# A minibinder against a Hymenobacter sorting domain protein

The starting design is an 85-residue minibinder that lies along a strand and a helix of its target, the secretion system C-terminal sorting domain-containing protein from Hymenobacter sp. DG25B.

Target: MVSSYDSYNNHLGTTFADWKNNIWATTAGTSYQLSYTDNAEIKSRIYKLFNVAANQFVNKTKTYYKDFAAVILAAKNTQQLNKLLQLAPNPASDQIIFKLAGLPMHELLTVEVFNSLGQSIQSFRLSPQKANQGHILDVSNLKAGVYSLRLLTSEGPITQRFVRE

Starting design: MIVVAPRPDPDNPDNLLLVVRGPAEELTPETILAALREVLARELGDPDIVFTFDGPINVDLDDGEGRAYFRFNKKRRTLRPRRPN

Structure prediction before any mutation:
Amino acid sequence: MVSSYDSYNNHLGTTFADWKNNIWATTAGTSYQLSYTDNAEIKSRIYKLFNVAANQFVNKTKTYYKDFAAVILAAKNTQQLNKLLQLAPNPASDQIIFKLAGLPMHELLTVEVFNSLGQSIQSFRLSPQKANQGHILDVSNLKAGVYSLRLLTSEGPITQRFVRE
Amino acid sequence: MIVVAPRPDPDNPDNLLLVVRGPAEELTPETILAALREVLARELGDPDIVFTFDGPINVDLDDGEGRAYFRFNKKRRTLRPRRPN
Repeated sequence: MVSSYDSYNNHLGTTFADWKNNIWATTAGTSYQLSYTDNAEIKSRIYKLFNVAANQFVNKTKTYYKDFAAVILAAKNTQQLNKLLQLAPNPASDQIIFKLAGLPMHELLTVEVFNSLGQSIQSFRLSPQKANQGHILDVSNLKAGVYSLRLLTSEGPITQRFVRE
Repeated sequence: MIVVAPRPDPDNPDNLLLVVRGPAEELTPETILAALREVLARELGDPDIVFTFDGPINVDLDDGEGRAYFRFNKKRRTLRPRRPN
């Protein structure tokens, strides 16, 4: 059994090993990867568990500890940004027109459509000029259901939902 | 993409239970709380919703995918982490 600690004296994990074939072979263990604030407080932690079949530690949990009030305020501001993306008609049958206006954009946008399971089912690049003018998306091949349209912009992701009838 | 699935809490009608899922690299406090805010705003019919959350955020990881579990009290407007059921 071996335990380790970092320079802040926080526990980094414990390993167990057996002596086999003239080497110490790890059989079990835990490991942590820590991130710190400027004040030496733990900001985040990755918990890892040894996987014998893969002969390596695998990530099991990532935990975040700090500073959620500012993040919640920023999330409200992000929701306001999403309103710049307009879709019509919604519900849609075979086509939906989307328009993103009010942002000065110079780079190609990545456009993705996700199903209700969060799987990407369409992906393409689009000029900001075409997004600003309105772009017709062919949805005739989609099953009836709820979908999300996401545009990756320099200001961050912008997302709206639509219903395909 | 990040997906949030709300459902009623069978043990307390004042609560919503929420699961956030997505690629592990996309799941950060910023993306998780934004997705939760959007769903809570919709479920409560309040686009300007304000709630509190003191952490921690625990993201369970499996082969590049992540899941995080939450409970939201509709009356107190408090979000809290929970364990999966």

The binder's third strand pairs with the target's backbone from K60 to Y64, while its first helix follows the target helix from F68 to Q79. Binder M1 rests on a separate patch, target F114 and S148. All structures and binding effects here come from computation rather than experiment. Each step makes replacements in the best binder so far, called the reference.

## The paired strands and neighbouring helix

P29L/R42Q/V59W/L61E is predicted to bind much more weakly. In the reference, binder P29 sits against target Y64 and F68, R42 lies near target R161, and V59 and L61 pair with the target strand. The variant has no reliable placement, so no single replacement can be blamed.

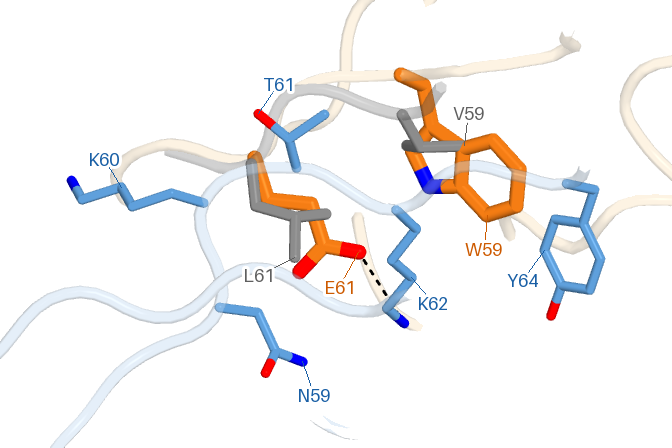
L61E and V59W beside target N59 to K62 and Y64, with old side chains gray, new ones orange and target residues blue. In every panel, a dashed line is a polar contact in that particular model; a bond that most other predictions lack is treated as absent in the text.

With E26R/R37S, predicted affinity decreases. Reversing binder E26's charge removes its salt bridge to target R150. The short serine loses R37's packing on target A75 and K76 and its hydrogen bond to Q79, and binder M1 also leaves its patch. These losses probably outweigh any relief of repulsion from target K76.

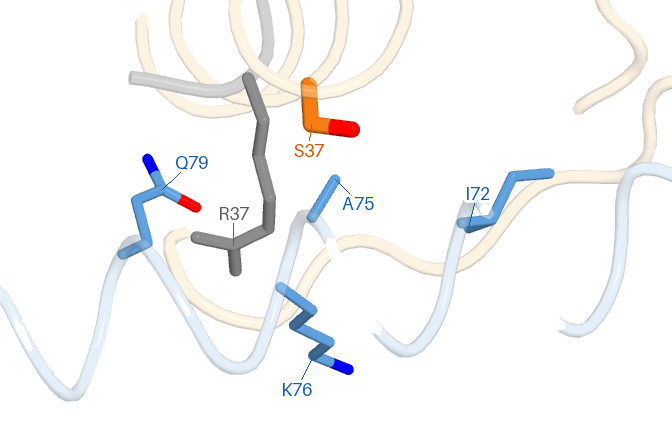
R37S beside target I72, A75, K76 and Q79.

G55R/P56I sharply decreases predicted affinity. Binder G55 originally grazes target F68, and P56 rests on target T63 and Y65. No dependable complex emerges for the variant. Glycine and proline have unusual backbone preferences, so they may shape the approach to the pairing strand.

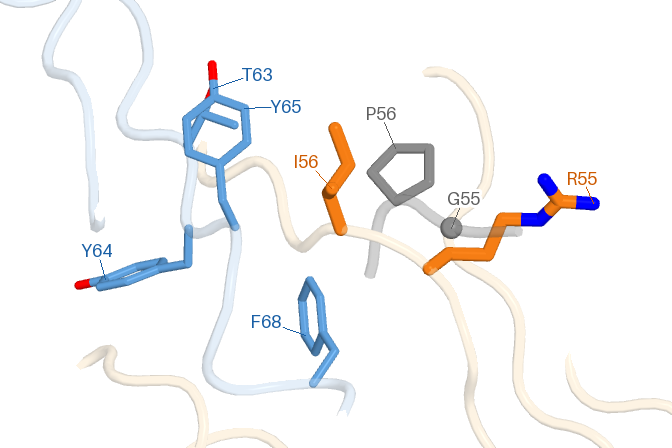
P56I and G55R near target T63, Y64, Y65 and F68.

D54F/G55W is predicted to bind more weakly. Binder position 54 loses its faint contacts, while the tryptophan spreads over target Y64 to D67 and V71. The binder shifts, releasing M1 from its patch and E30 from target V71. Extra local packing apparently comes at a cost elsewhere.

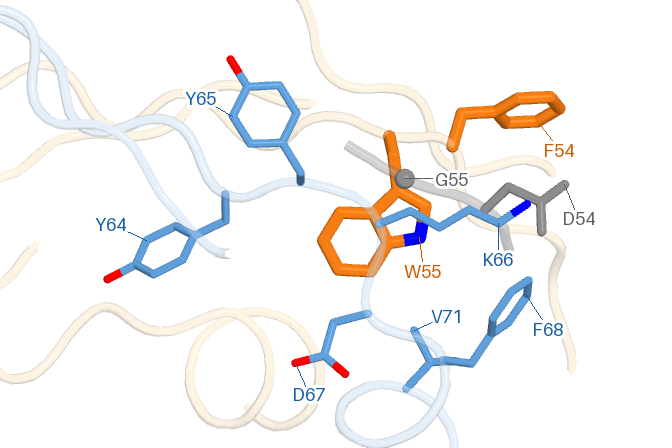
G55W and D54F with target Y64 to F68 and V71.

Predicted affinity falls steeply with M1S/R42E/G55Y/V59E. The step removes the methionine that covers target F114, enlarges the loop glycine and puts a charge on the strand that pairs with target K62. Without a credible bound structure, these effects cannot be separated from the charge reversal at binder position 42.

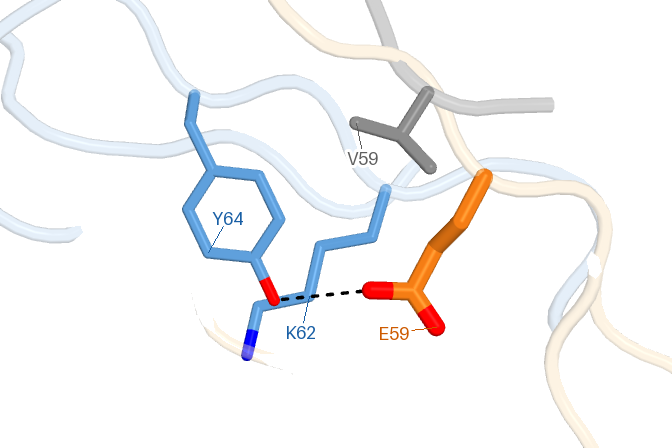
V59E beside target K62 and Y64.

## Polar contacts around the helix

N12D/A41T/R42E/D62T is predicted to bind more tightly and becomes the reference. Binder E42 turns a like-charge encounter with target R161 into a salt bridge. T41 hydrogen-bonds to target Q79, which alanine only brushed, and binder E38 gains bonds to Q79 and N82, although binder L33 loses some packing. Binder D12 and T62 make little or no contact, so the helix replacements are the likeliest contributors.

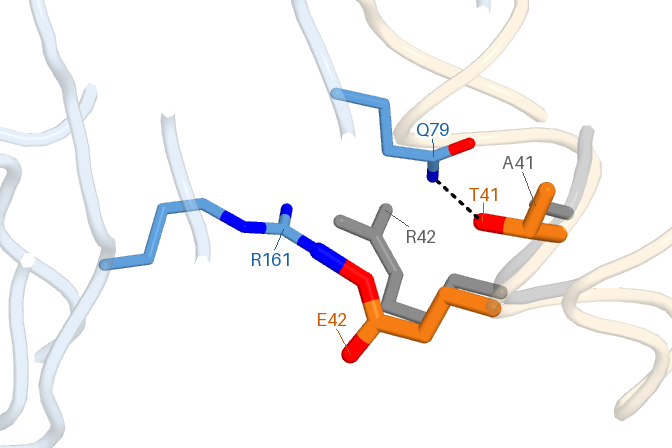
R42E and A41T with target R161 and Q79.

V50E increases predicted affinity and is carried forward. Valine in this binder loop has no lasting partner, whereas glutamate forms a salt bridge with target K76. As a lone replacement it earns the credit, and the charge pair appears to outweigh the loss of binder E38's bond to target Q79 and F51's packing on target I72.

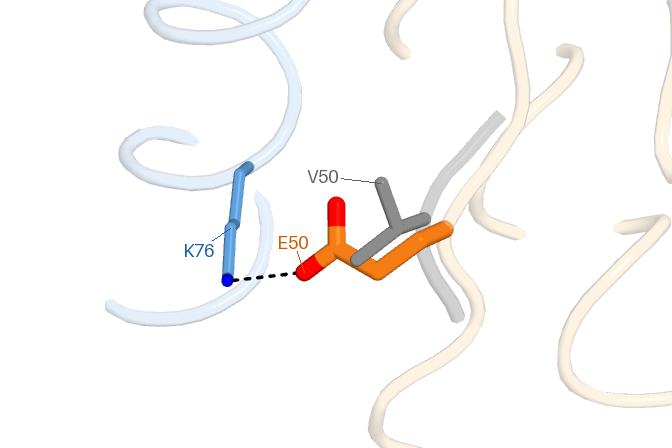
V50E beside target K76.

## The amino terminus, aromatic patch and periphery

M1Y/R21K/F51N/I57V is predicted to bind far more weakly. Tyrosine loses M1's packing and the backbone bond it now makes to target G118. Lysine loses R21's hold on target L117, and asparagine loses a faint contact with target I72. Binder V57 keeps its backbone bond to target Y64 but packs only against F68. Several losses probably add up.

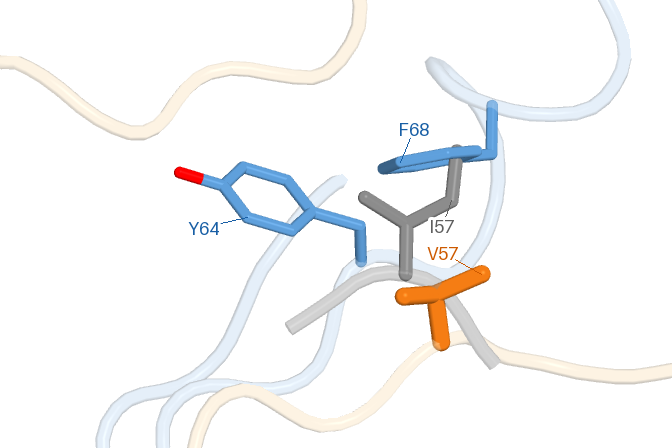
I57V against target Y64 and F68.

Predicted affinity increases with L27I/E65R, giving a new reference. Binder position 27 trades a backbone hydrogen bond to target Y64 for a glancing contact. Binder R65 just reaches target L117, while binder R21 stops packing there. These contacts do not explain the gain.

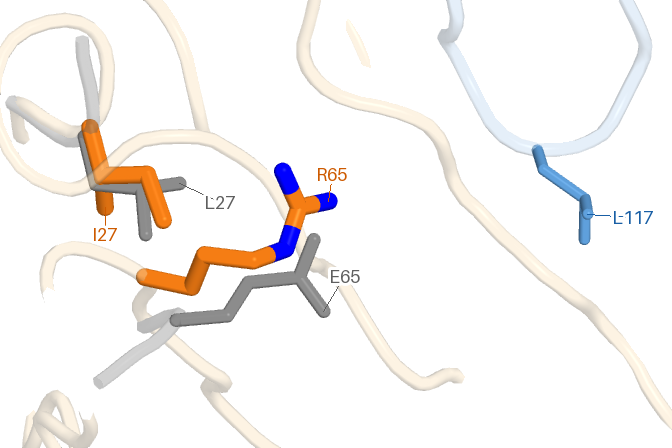
L27I and E65R, shown with target L117.

V19L leaves predicted affinity essentially unchanged and is not kept. Neither side chain, on the binder's second strand, steadily engages the target.

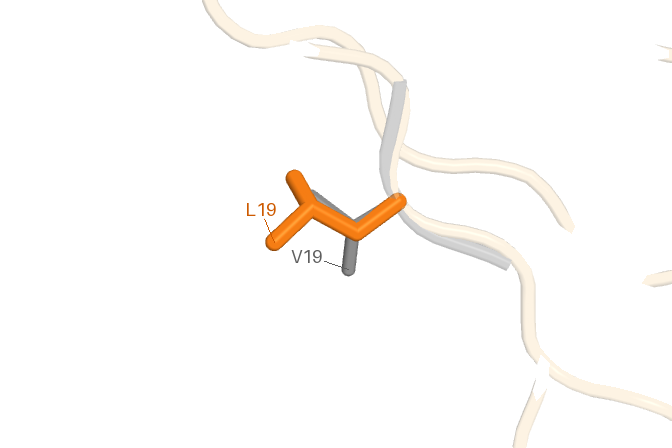
V19L, with no target residue close enough to draw.

E26K/L33V is predicted to bind more weakly. Lysine loses binder E26's light contact with target R150. Binder V33 retains target V71 and adds I72, but binder M1 detaches from its patch. E26R was accompanied by a similar loss, suggesting that a positive charge near R150 unsettles this region, though neither step isolates it.

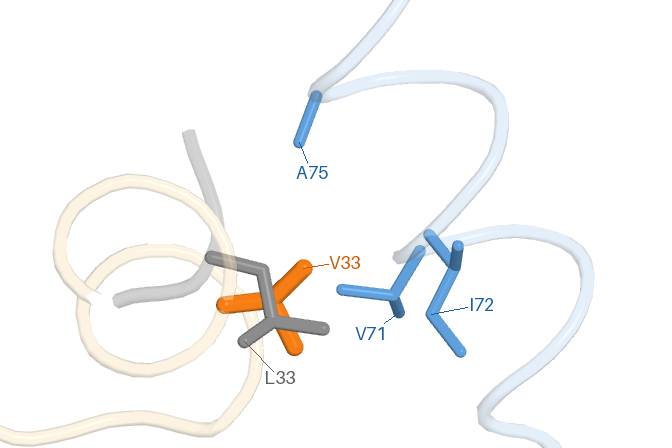
L33V beside target V71, I72 and A75.

With P6V/V19L, predicted binding is about the same, and the reference stands. Both binder strand positions lack a steady partner before and after. Binder F51 regains packing on target I72 without evident benefit.

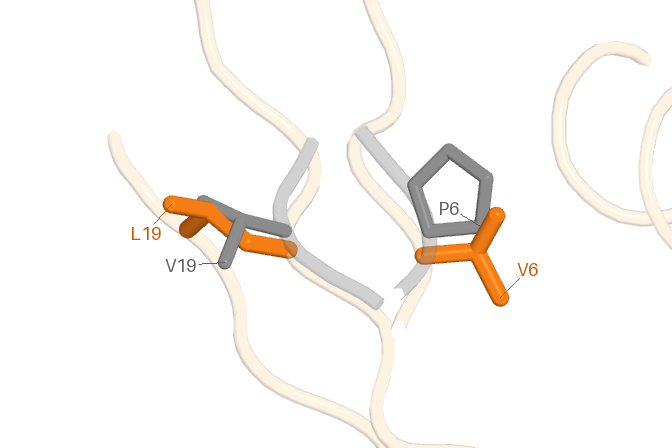
P6V and V19L, with no target residue within drawing range.

I57E alone causes a large decrease in predicted affinity. Binder I57 both pairs with the backbone of target Y64 and packs against Y64 and F68, and the variant cannot be placed with confidence. Burying a carboxylate against these aromatic residues is probably too costly.

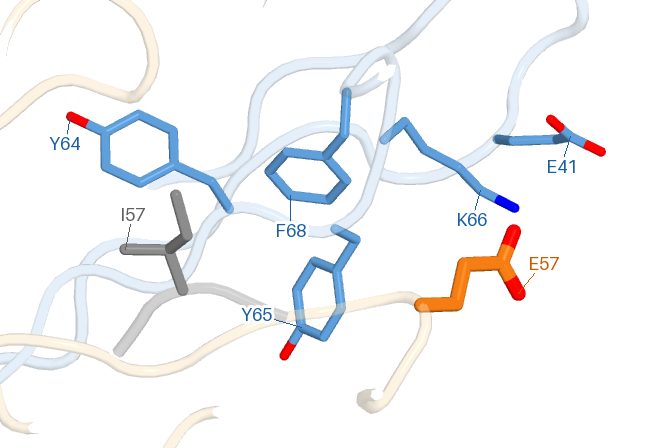
I57E laid onto the reference pose, near target E41, Y64, Y65, K66 and F68.

M1Q/L61E decreases predicted affinity. Glutamine still contacts target F114 and G118 and adds a hydrogen bond to R150, but loses S148, T159 and the G118 backbone bond. Binder E61 keeps its strand pairing and gains a salt bridge to target K62 and a hydrogen bond to N59, while giving up packing on K60 and T61. The new polar contacts seem not to repay what is lost.

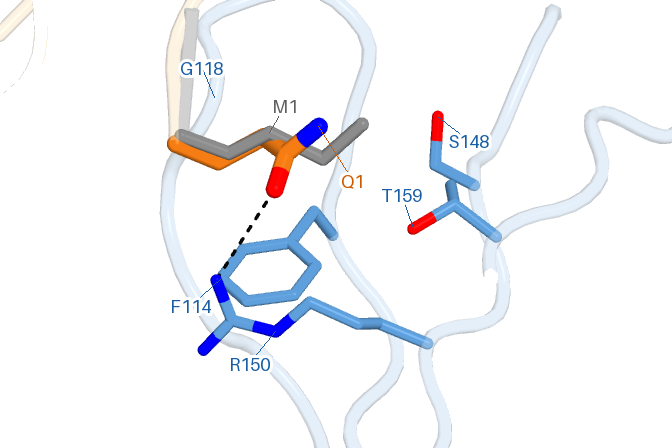
M1Q among target F114, G118, S148, R150 and T159.

## Acidic side chains along the helix

E30D/E38G is predicted to bind more weakly. Binder position 30 only skims target V71 either way. Glycine removes E38's packing on target Q79 and its bond to N82, and binder T41 loses its own bond to Q79. Position 38 is the likelier cause, especially as glycine tends to destabilize helices.

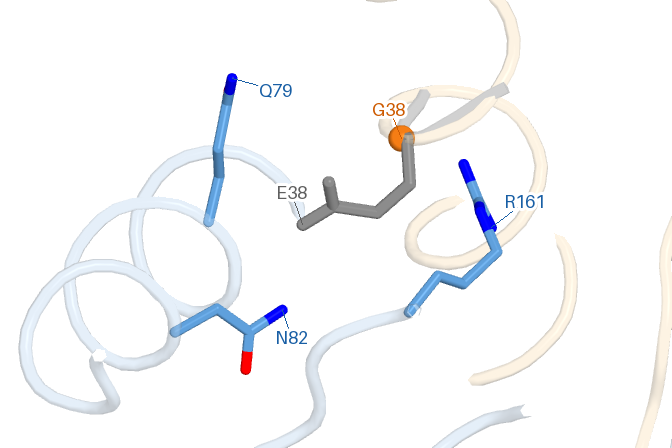
E38G near target Q79, N82 and R161.

V39L/E42D makes little difference to predicted affinity and is set aside. Leucine loses a marginal contact with target R161, while aspartate preserves the salt bridge to it. Charge appears to matter more than length at binder position 42.

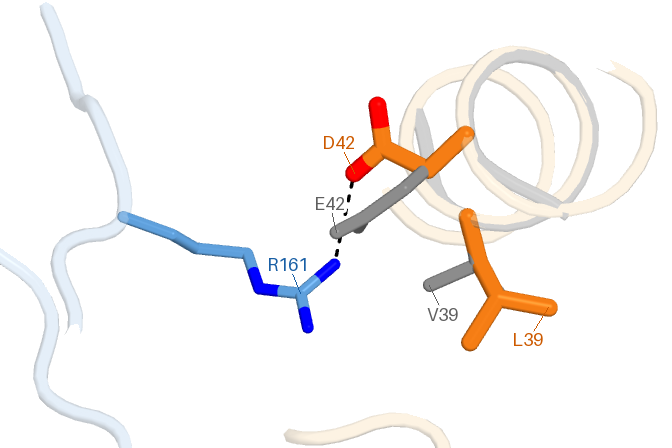
E42D and V39L beside target R161.

## The whole interface

The best design carries N12D/L27I/A41T/R42E/V50E/D62T/E65R. Its interface is confidently modelled, and it is predicted to bind much more tightly than the start.

Final design: MIVVAPRPDPDDPDNLLLVVRGPAEEITPETILAALREVLTEELGDPDIEFTFDGPINVDLTDGRGRAYFRFNKKRRTLRPRRPN

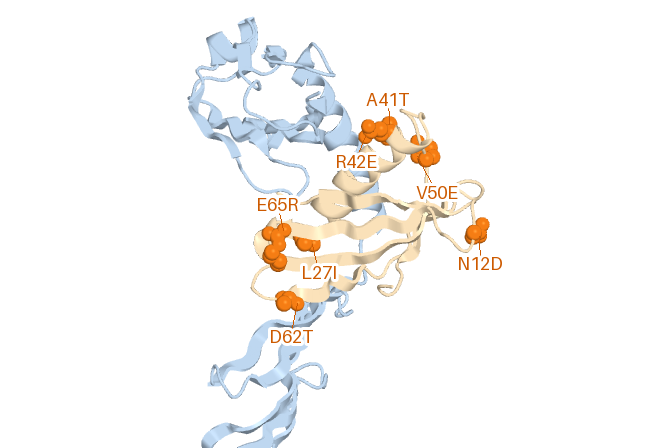
The final complex, with the target pale blue, the binder pale orange and side chains that differ from the start as orange spheres.

The predictions favor a binder whose positions 57, 59 and 61 pair with the target strand, with a hydrophobic isoleucine at 57 against target Y64 and F68. They also favor retaining M1 on the target's F114 patch, L61 on the strand and the G55–P56 loop, although that evidence comes from combined replacements. Binder P29, L33 and A34 supply nonpolar packing along the target helix.

Around this core, the predictions favor complementary polar groups: glutamate at 50 for target K76, either acid at 42 for target R161, and the hydrogen-bonding R37, E38 and T41 for target Q79 and N82. The clearest thing to avoid is an acid at 57. More tentatively, the predictions disfavor positive charge at 26, bulk at 55, and trading established nonpolar packing for extra polar contacts.